The target is a DUF4115 domain-containing protein from Burkholderiaceae.

Target sequence: RAGVSAAAPAQPASVAVAAGQSMVELKVKQDSWFSVRDKSGKELFSGLVRGGEAKQVAGDGPFKVTIGNKAGLDTVAFDGKPVDPAKYSAARGNVARFTLP

Starting antibody Fv, numbered sequentially along each chain: VH: QVQLQESGPGLVKPSETLSLTCTVSGYSFNSGYLHGWIRQPPGKGLEWIGSILGFGFDEYNPSLKTRVTISVDTSKNQFSLKLSSVTAADTAVYYCAREAEDSDDDDNTYVWGFAIWGQGTMVTVSS VL: QSALTQPPSASGSPGQSVTISCTGTSSDIEDGYEDSWYQQHPGKAPKLMIYEDDKRPSGVPDRFSGSKSGNTASLTVSGLQAEDEADYYCSSDDGEQPNVFGGGTKLTVL

Computed backbone of the complex, before any changes:
């Protein structure tokens, strides 16, 4: 069996994280649109993430995250740790908003 | 200061397409805010038409979905409504609106609702 | 059908309290997370008064309060003032769309 594939597939190229900063990773199973803002309200990322891919965003937390096509979201990680799905399960329509950590 | 302003023809003939533009000012359109169109027939209540998130995700009232498109022009700081095949039932005041974070709370509070509105524009569907 | 039902009118005297109800069908309301309330004076755009069932945007006085019990949201306006005379709309997610509005309640201050 593909026991070699039991080594986790490499993550997409990681984003460098400066000292004192944090990192959000957004994995999607369907195309989803994201906005990620830092503690100052600065837009760190806005755009489409293709289904089956992941996006890493680094900056000064806390982060404010908005998701369009929330149904397409697979997982969220903060500083390498999985975020409890309950944190991003609440939605209005197919849009979700939450803050990390 | 954040402002929204509707513009477009006030009179549209039956079976044609109603086309309106909302010009936004005081912020960048790519900020991840949810923008929407809401209408109100004379003497009646509010009806949500649809919303767009940034420039990549939109949702529509199921009763209007086959006739409505919302689109964004980030270079002009505008988003638009097109409603096709109009009838007299589409006569209404049309508002554009935006969700906003609570300005008195700088923590993680989100406002699930339309906090900022244009002043509205009356569109009459008549021959 | 997913209509939110509001009484068509409500009234009270200055200084008193009035509560406006907003009731959805039981199956549709359970799919929504939060209710919102809007105030609309004649000829003006709606103003968001309550979001997330009971929270006030900045600038909305605390005499406006929201609550929710089961399938019914309520807006209570205490210490009624003449400027509170307006139409009031509730809004909620009905499972099909994020922004279903109630039919509206005209509040009269006697």

All structures and binding effects here are computed, not measured, and would need confirming by experiment.

## Step 1: Heavy-chain 57

What happens with asparagine in place of heavy-chain Phe57?

Prediction: The modelled interaction gets much weaker. In CDR-H2, the phenylalanine ring rests against the target's Gly68, Asn69, Asn94 and Val95, whereas the variant has no reliable placement. A small polar amide probably cannot cover that surface as the ring does.

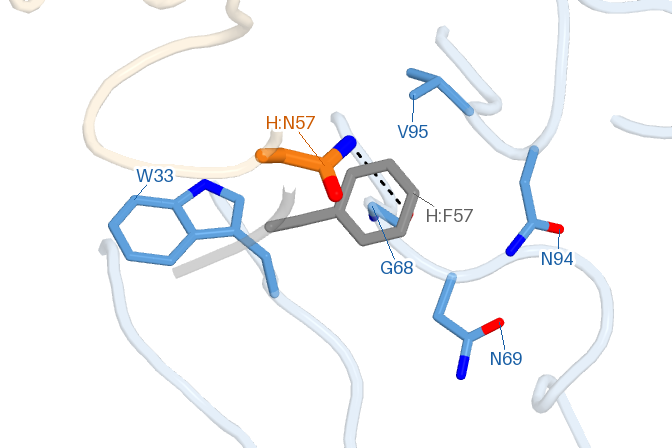
Asparagine in place of heavy-chain Phe57 near target Trp33, Gly68, Asn69, Asn94 and Val95, with the old side chain gray, the new one orange and target residues blue. The close-ups each come from a single predicted structure, whose polar contacts are dashed; the text goes by what most predictions agree on, which may be fewer bonds.

## Step 2: Heavy-chain 59, light-chain 99

How do tyrosine in place of heavy-chain Glu59 and glutamate in place of light-chain Asn99 fare?

Prediction: Together they greatly weaken the modelled interaction. Glu59 lies against target Gly93 and Asn94, hydrogen-bonding to the latter's backbone, while Asn99 only grazes target Arg92. The variant cannot be positioned with confidence, and either mutation could be responsible.

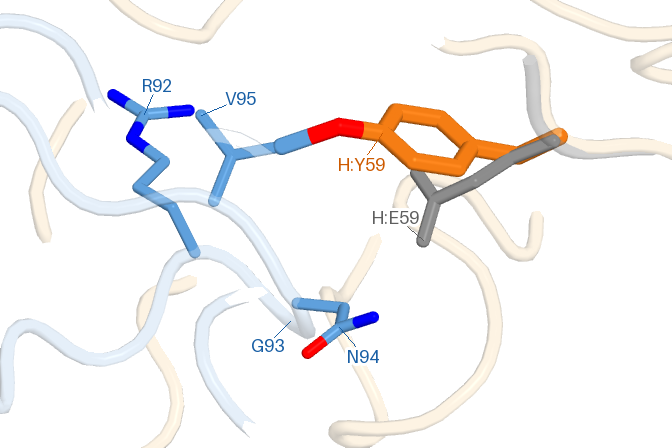
Tyrosine in place of heavy-chain Glu59, near target Arg92 through Val95.

## Step 3: Heavy-chain 57, light-chain 98

What follows from isoleucine in place of heavy-chain Phe57 and aspartate in place of light-chain Pro98?

Prediction: The modelled interaction gets weaker. Isoleucine touches target Trp33, Gly68 and Asn69 but misses Asn94 and Val95. Aspartate gives up the proline's packing and backbone hydrogen bond at target Arg92, and only brushes Gly93. Light-chain Tyr33 picks up contact with Arg92, apparently too little to compensate.

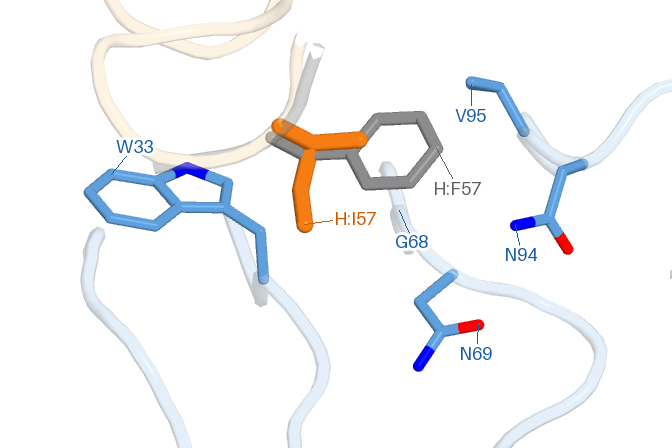
Isoleucine in place of heavy-chain Phe57, near target Trp33, Gly68, Asn69, Asn94 and Val95.

## Step 4: Heavy-chain 59, light-chain 33

What about lysine in place of heavy-chain Glu59 and isoleucine in place of light-chain Tyr33?

Prediction: A far weaker modelled interaction results, with no dependable binding arrangement. Lysine cannot accept a hydrogen bond from the target's Asn94 backbone as glutamate can. Tyr33 has no lasting target contact to lose, so suspicion falls on position 59, though the pair cannot prove it.

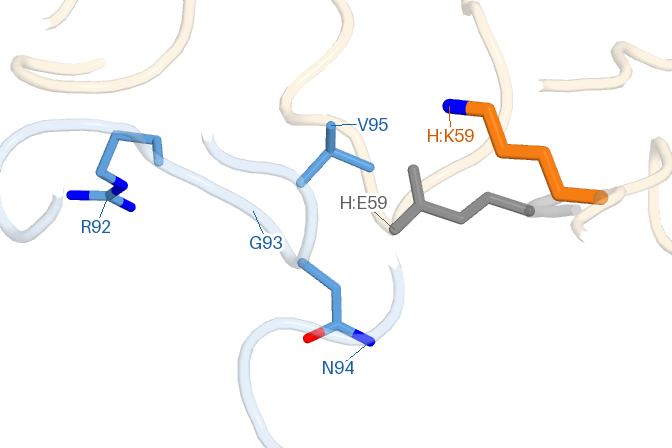
Lysine in place of heavy-chain Glu59, near target Arg92 through Val95.

## Step 5: Heavy-chain 53, light-chain 92

What is the effect of tyrosine in place of heavy-chain Leu53 and glycine in place of light-chain Ser92?

Prediction: The modelled interaction weakens. Leucine fits against target Trp33, Thr66 and Val95; tyrosine keeps Thr66 and Val95 but leaves Trp33. Neighbouring heavy-chain rings shift their contacts, suggesting that the larger side chain rearranges CDR-H2. Glycine also loses the serine's faint touch on target Arg92.

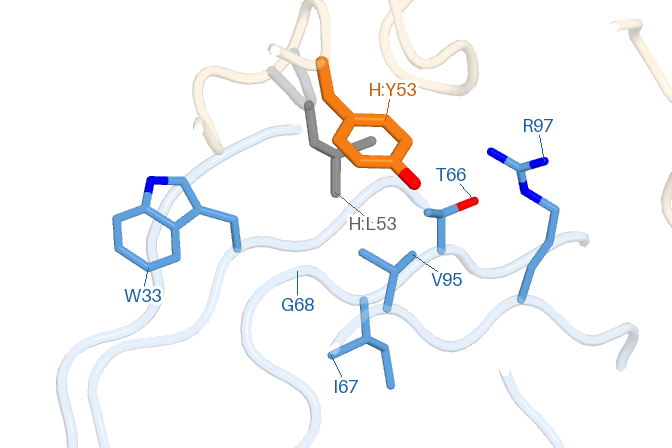
Tyrosine in place of heavy-chain Leu53, near target Trp33, Thr66, Val95 and Arg97.

## Step 6: Light-chain 91 and 93

How does the design respond to threonine in place of light-chain Ser91 and proline in place of light-chain Asp93?

Prediction: Its modelled interaction gets weaker. Proline cannot reproduce the aspartate's hydrogen bond to the target's Gly93 backbone, and threonine loses the serine's marginal contact with target Arg92. A new salt bridge from light-chain Glu34 to Arg92 seems not to offset these CDR-L3 losses.

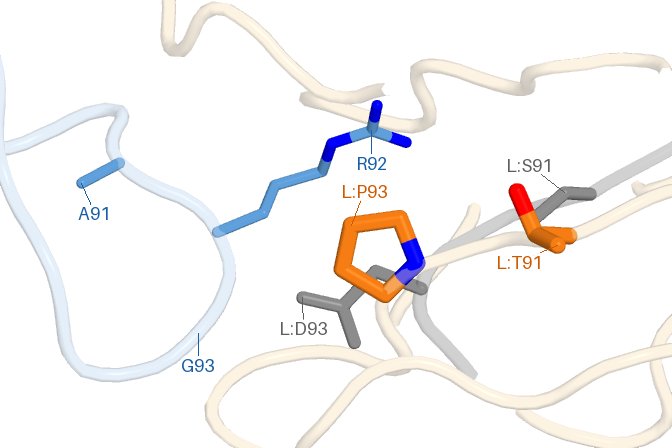
Threonine and proline in place of light-chain Ser91 and Asp93, near target Ala91, Arg92 and Gly93.

## Step 7: Heavy-chain 99 and 108

What comes of tyrosine in place of heavy-chain Glu99 and phenylalanine in place of heavy-chain Asn108?

Prediction: The modelled interaction becomes much weaker, and the variant's placement is uncertain. In CDR-H3, Glu99 forms a salt bridge with target Arg97 that neutral tyrosine cannot make. Asn108 merely skims target Lys64 and Thr99. Lost charge pairing, added bulk or both may be to blame.

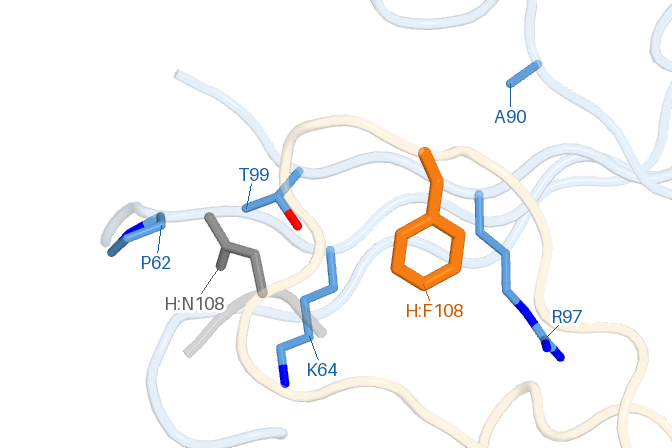
Phenylalanine in place of heavy-chain Asn108, with the variant laid onto the earlier design's pose, near target Lys64, Arg97 and Thr99.

## Step 8: Heavy-chain 107

What does lysine in place of heavy-chain Asp107 do?

Prediction: It weakens the modelled interaction. The aspartate's backbone hydrogen-bonds to target Lys64, while the lysine makes no sustained contact. Since the lost bond comes from the backbone, the effect may be indirect: a positive charge near Lys64 could push the loop away.

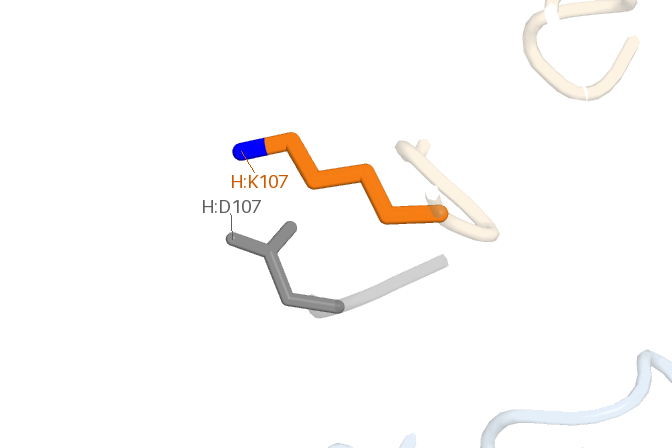
Lysine in place of heavy-chain Asp107, with the old binder laid onto the new pose and no target residue close enough to draw.

## Step 9: Heavy-chain 54 and 110

What happens with serine in place of heavy-chain Gly54 and phenylalanine in place of heavy-chain Tyr110?

Prediction: The modelled interaction gets stronger. Phenylalanine gives up the tyrosine's hydrogen bond to the target's Val65 backbone, but stays against Arg97 and Phe98 and adds Lys64. Serine makes no steady contact, yet neighbouring heavy-chain Phe55 now packs against target Phe34, Ser35 and Thr66. Serine may reshape CDR-H2, although neither mutation can take the credit alone. Both carry forward into the best design so far.

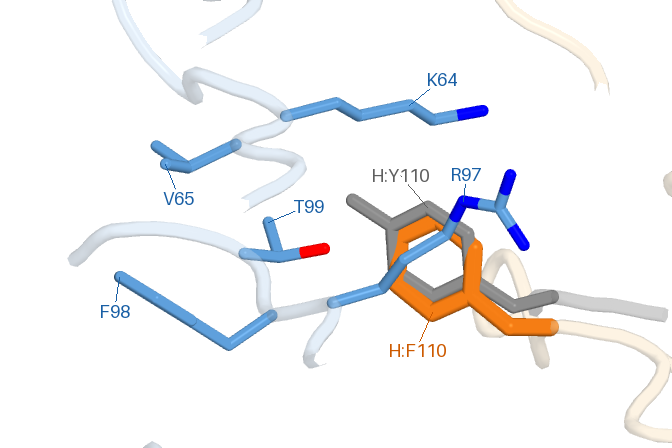
Phenylalanine in place of heavy-chain Tyr110, near target Lys64, Val65, Arg97 and Phe98.

## Step 10: Heavy-chain 55 and 108

How do valine in place of heavy-chain Phe55 and glutamine in place of heavy-chain Asn108 compare with the best design so far?

Prediction: They give a weaker modelled interaction. The Phe55 ring spans target Trp33, Phe34, Ser35 and Thr66, and the shorter valine holds none of them. Position 108 has no steady contact before or after, so the missing ring is the likelier cause.

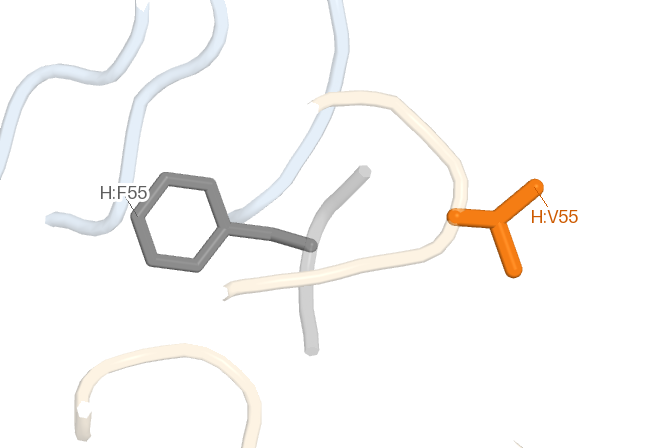
Valine in place of heavy-chain Phe55, with the old binder laid onto the new pose and no target residue close enough to draw.

## Step 11: Heavy-chain 56 and 112

What follows from methionine in place of heavy-chain Gly56 and tyrosine in place of heavy-chain Trp112?

Prediction: The modelled interaction gets far weaker. Tryptophan contacts target Arg92, Val95, Ala96 and Arg97, but tyrosine retains only Arg97. Methionine reaches target Leu48, where glycine just grazed Trp33. The antibody shifts on the target, and heavy-chain Phe55 leaves Trp33, Phe34 and Ser35. Either mutation could drive that movement.

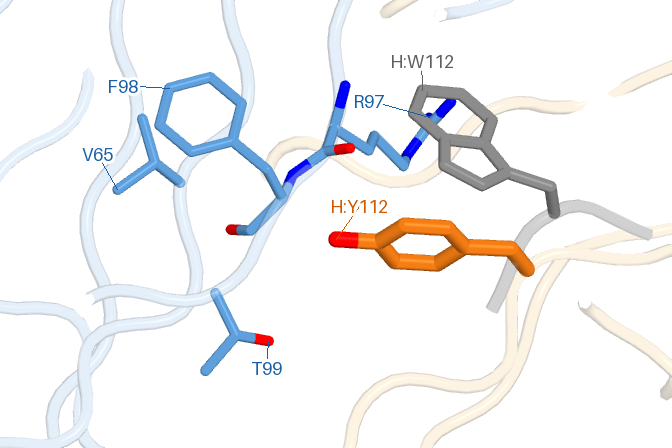
Tyrosine in place of heavy-chain Trp112, with the old binder laid onto the new pose, near target Val65, Arg97, Phe98 and Thr99.

## Step 12: Light-chain 99

What does glutamate in place of light-chain Asn99 do by itself?

Prediction: The modelled interaction stays about the same. Glutamate turns a faint contact with target Arg92 into a salt bridge, but light-chain Pro98 stops packing against that arginine, so the effects may cancel. The mutation is not kept. Its neutrality here points to tyrosine at heavy-chain 59 as the trouble in step 2, though the background differs.

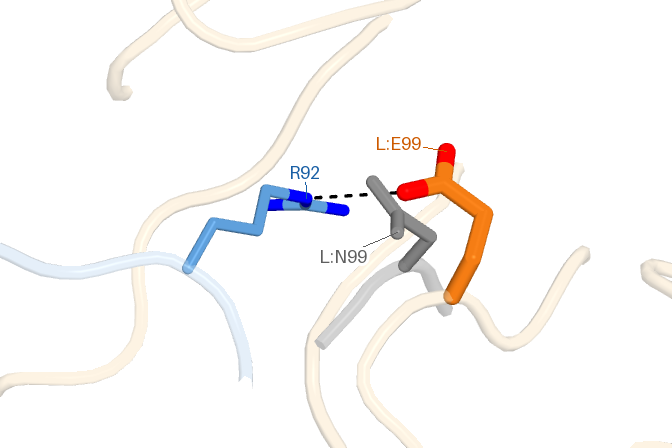
Glutamate in place of light-chain Asn99, beside target Arg92.

## Step 13: Heavy-chain 57 and 59

What about glutamine in place of heavy-chain Phe57 and asparagine in place of heavy-chain Glu59?

Prediction: Much weaker modelled binding follows, without a trustworthy placement. The pair removes both the ring covering target Trp33, Gly68, Asn69, Asn94 and Val95 and the carboxylate beside the Asn94 backbone. Step 1 suggests that a polar amide at 57 could be enough to explain this.

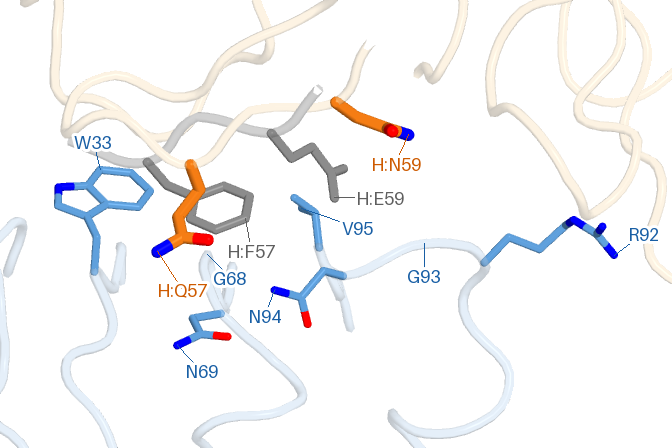
Glutamine and asparagine in place of heavy-chain Phe57 and Glu59, near target Trp33, Gly68, Asn69 and Arg92 through Val95.

## Step 14: Heavy-chain 32 and 112

How do aspartate in place of heavy-chain Gly32 and glutamate in place of heavy-chain Trp112 fare?

Prediction: The modelled interaction strengthens. In CDR-H1, aspartate keeps the glycine's backbone hydrogen bond to target Arg97 and adds packing and a salt bridge with target Arg37. Glutamate gives up the tryptophan's broad packing and only brushes target Ala91 and Arg92. The new salt bridge is a plausible source of the gain, and extra negative charge may suit this arginine-rich face, but neither mutation is tested alone. Both join the best design so far.

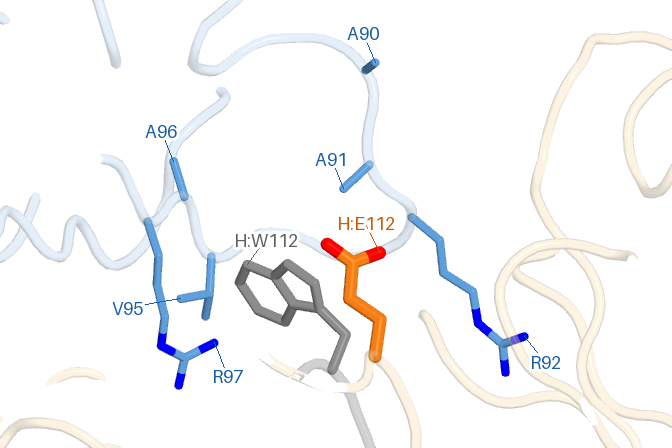
Glutamate in place of heavy-chain Trp112, near target Ala91, Arg92, Val95, Ala96 and Arg97.

## Step 15: Heavy-chain 33 and 99

What is the effect of asparagine in place of heavy-chain Tyr33 and isoleucine in place of heavy-chain Glu99?

Prediction: The modelled interaction gets weaker. Isoleucine reduces the salt bridge with target Arg97 to a glancing contact, and asparagine loses the tyrosine's slight touch there. Heavy-chain Asp32 also loses its backbone hydrogen bond to Arg97. Leaving this arginine short of polar partners probably explains the decline.

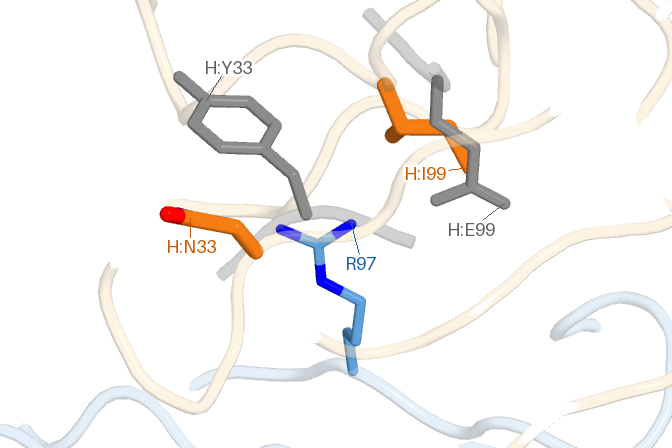
Isoleucine and asparagine in place of heavy-chain Glu99 and Tyr33, near target Arg97.

## Step 16: Heavy-chain 57 and 107

What comes of proline in place of heavy-chain Phe57 and glutamate in place of heavy-chain Asp107?

Prediction: The modelled interaction weakens sharply, and no convincing complex emerges. Proline removes the aromatic ring from target Trp33, Gly68, Asn69 and Val95 and may distort the loop. Glutamate preserves the charge of an aspartate that now scarcely reaches target Lys64 and Thr99, making proline the likelier cause.

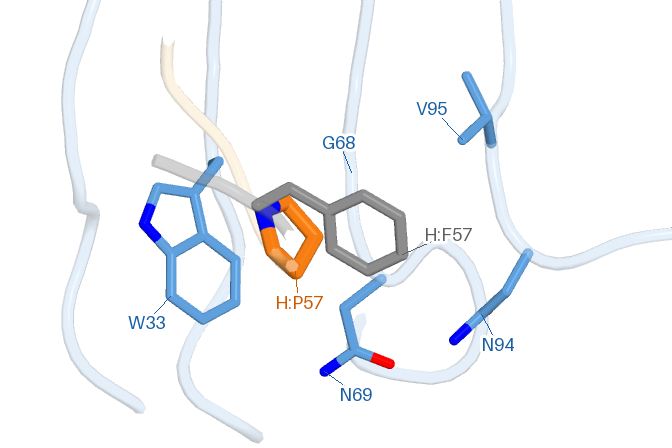
Proline in place of heavy-chain Phe57, with the variant laid onto the earlier design's pose, near target Trp33, Gly68, Asn69, Asn94 and Val95.

## Step 17: Heavy-chain 113

What does alanine in place of heavy-chain Gly113 do?

Prediction: The modelled interaction gets stronger. Neither residue has a steady target contact, but elsewhere in the heavy chain Asp107 gains a salt bridge with target Lys87, Glu112 packs against target Arg92, and the Asn30 backbone hydrogen-bonds to target Arg37. Alanine is less flexible than glycine and may steady CDR-H3. It carries forward.

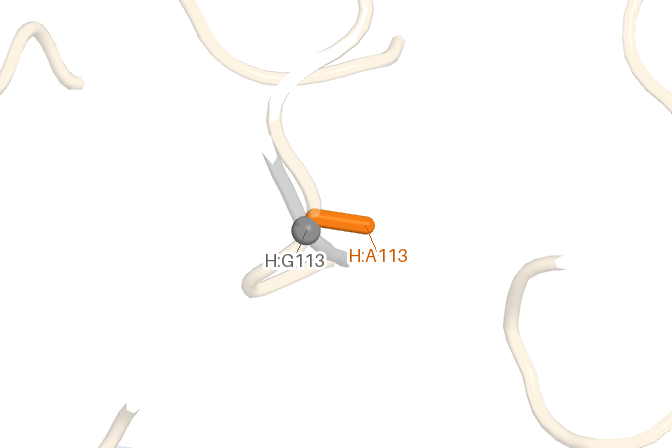
Alanine in place of heavy-chain Gly113, with no target residue close enough to draw.

## Step 18: Heavy-chain 108

What happens with phenylalanine in place of heavy-chain Asn108 on its own?

Prediction: The modelled interaction becomes far weaker. Asparagine only skims target Lys87 and Arg97, while phenylalanine packs against target Lys64 and Thr99. However, heavy-chain Asp107 loses its salt bridge to Lys87, and light-chain Ser36 its hydrogen bond to target Arg92. The ring seems to gain packing by displacing the loop, and may also have contributed in step 7.

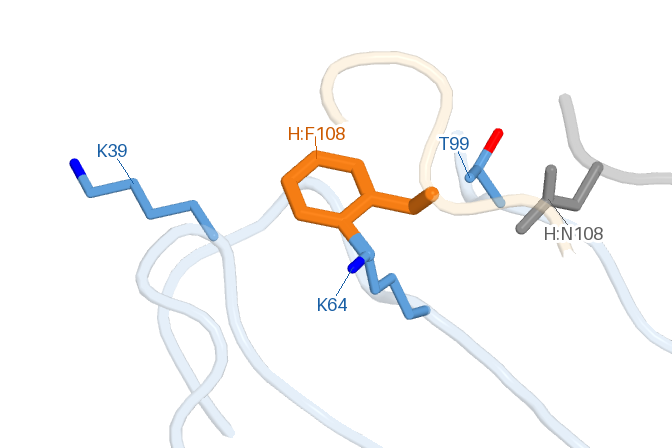
Phenylalanine in place of heavy-chain Asn108, with the old binder laid onto the new pose, near target Lys39, Lys64 and Thr99.

## What the predictions favor

The best design overall comes from step 17 and carries heavy-chain Asp32, Ser54, Phe110, Glu112 and Ala113. Its modelled interaction is much stronger than the starting antibody's, and its interface is predicted with confidence.

Final sequence: VH: QVQLQESGPGLVKPSETLSLTCTVSGYSFNSDYLHGWIRQPPGKGLEWIGSILSFGFDEYNPSLKTRVTISVDTSKNQFSLKLSSVTAADTAVYYCAREAEDSDDDDNTFVEAFAIWGQGTMVTVSS VL: QSALTQPPSASGSPGQSVTISCTGTSSDIEDGYEDSWYQQHPGKAPKLMIYEDDKRPSGVPDRFSGSKSGNTASLTVSGLQAEDEADYYCSSDDGEQPNVFGGGTKLTVL

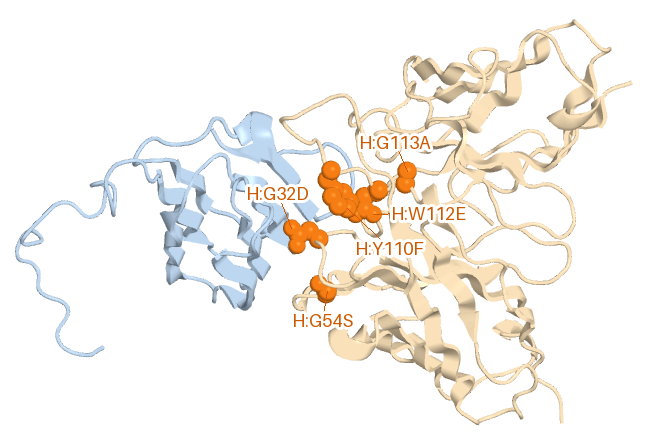
The whole final complex, with the target pale blue, the binder pale orange and side chains that differ from the start as orange spheres.

The predictions favor hydrophobic cover over the target's strands. Heavy-chain Phe57 covers target Trp33, Gly68, Asn69 and Val95, and every variant replacing it fares worse. Heavy-chain Phe55 spans target Trp33 through Ser35, Ser46 and Thr66, while heavy-chain Leu53 and Phe110 meet target Val95.

They also favor acidic partners for the target's positive charges: heavy-chain Asp32 for Arg37, Glu99 for Arg97 and Asp107 for Lys87. The target's Arg92–Gly93 loop is held by heavy-chain Glu112 and by light-chain Tyr33, Glu34, Ser36, Ser91, Asp93, Pro98 and Asn99, largely through hydrogen bonds, and an added salt bridge from light-chain 99 brings no predicted gain. Just off the interface, alanine is preferred to glycine at heavy-chain 113.

In the heavy chain, the predictions argue against a polar amide at 57, a positive charge at 107 and phenylalanine at 108. Less certainly, because these come from paired mutations, they discourage shrinking Phe55, enlarging Leu53, replacing Glu59 and removing the charge of Glu99.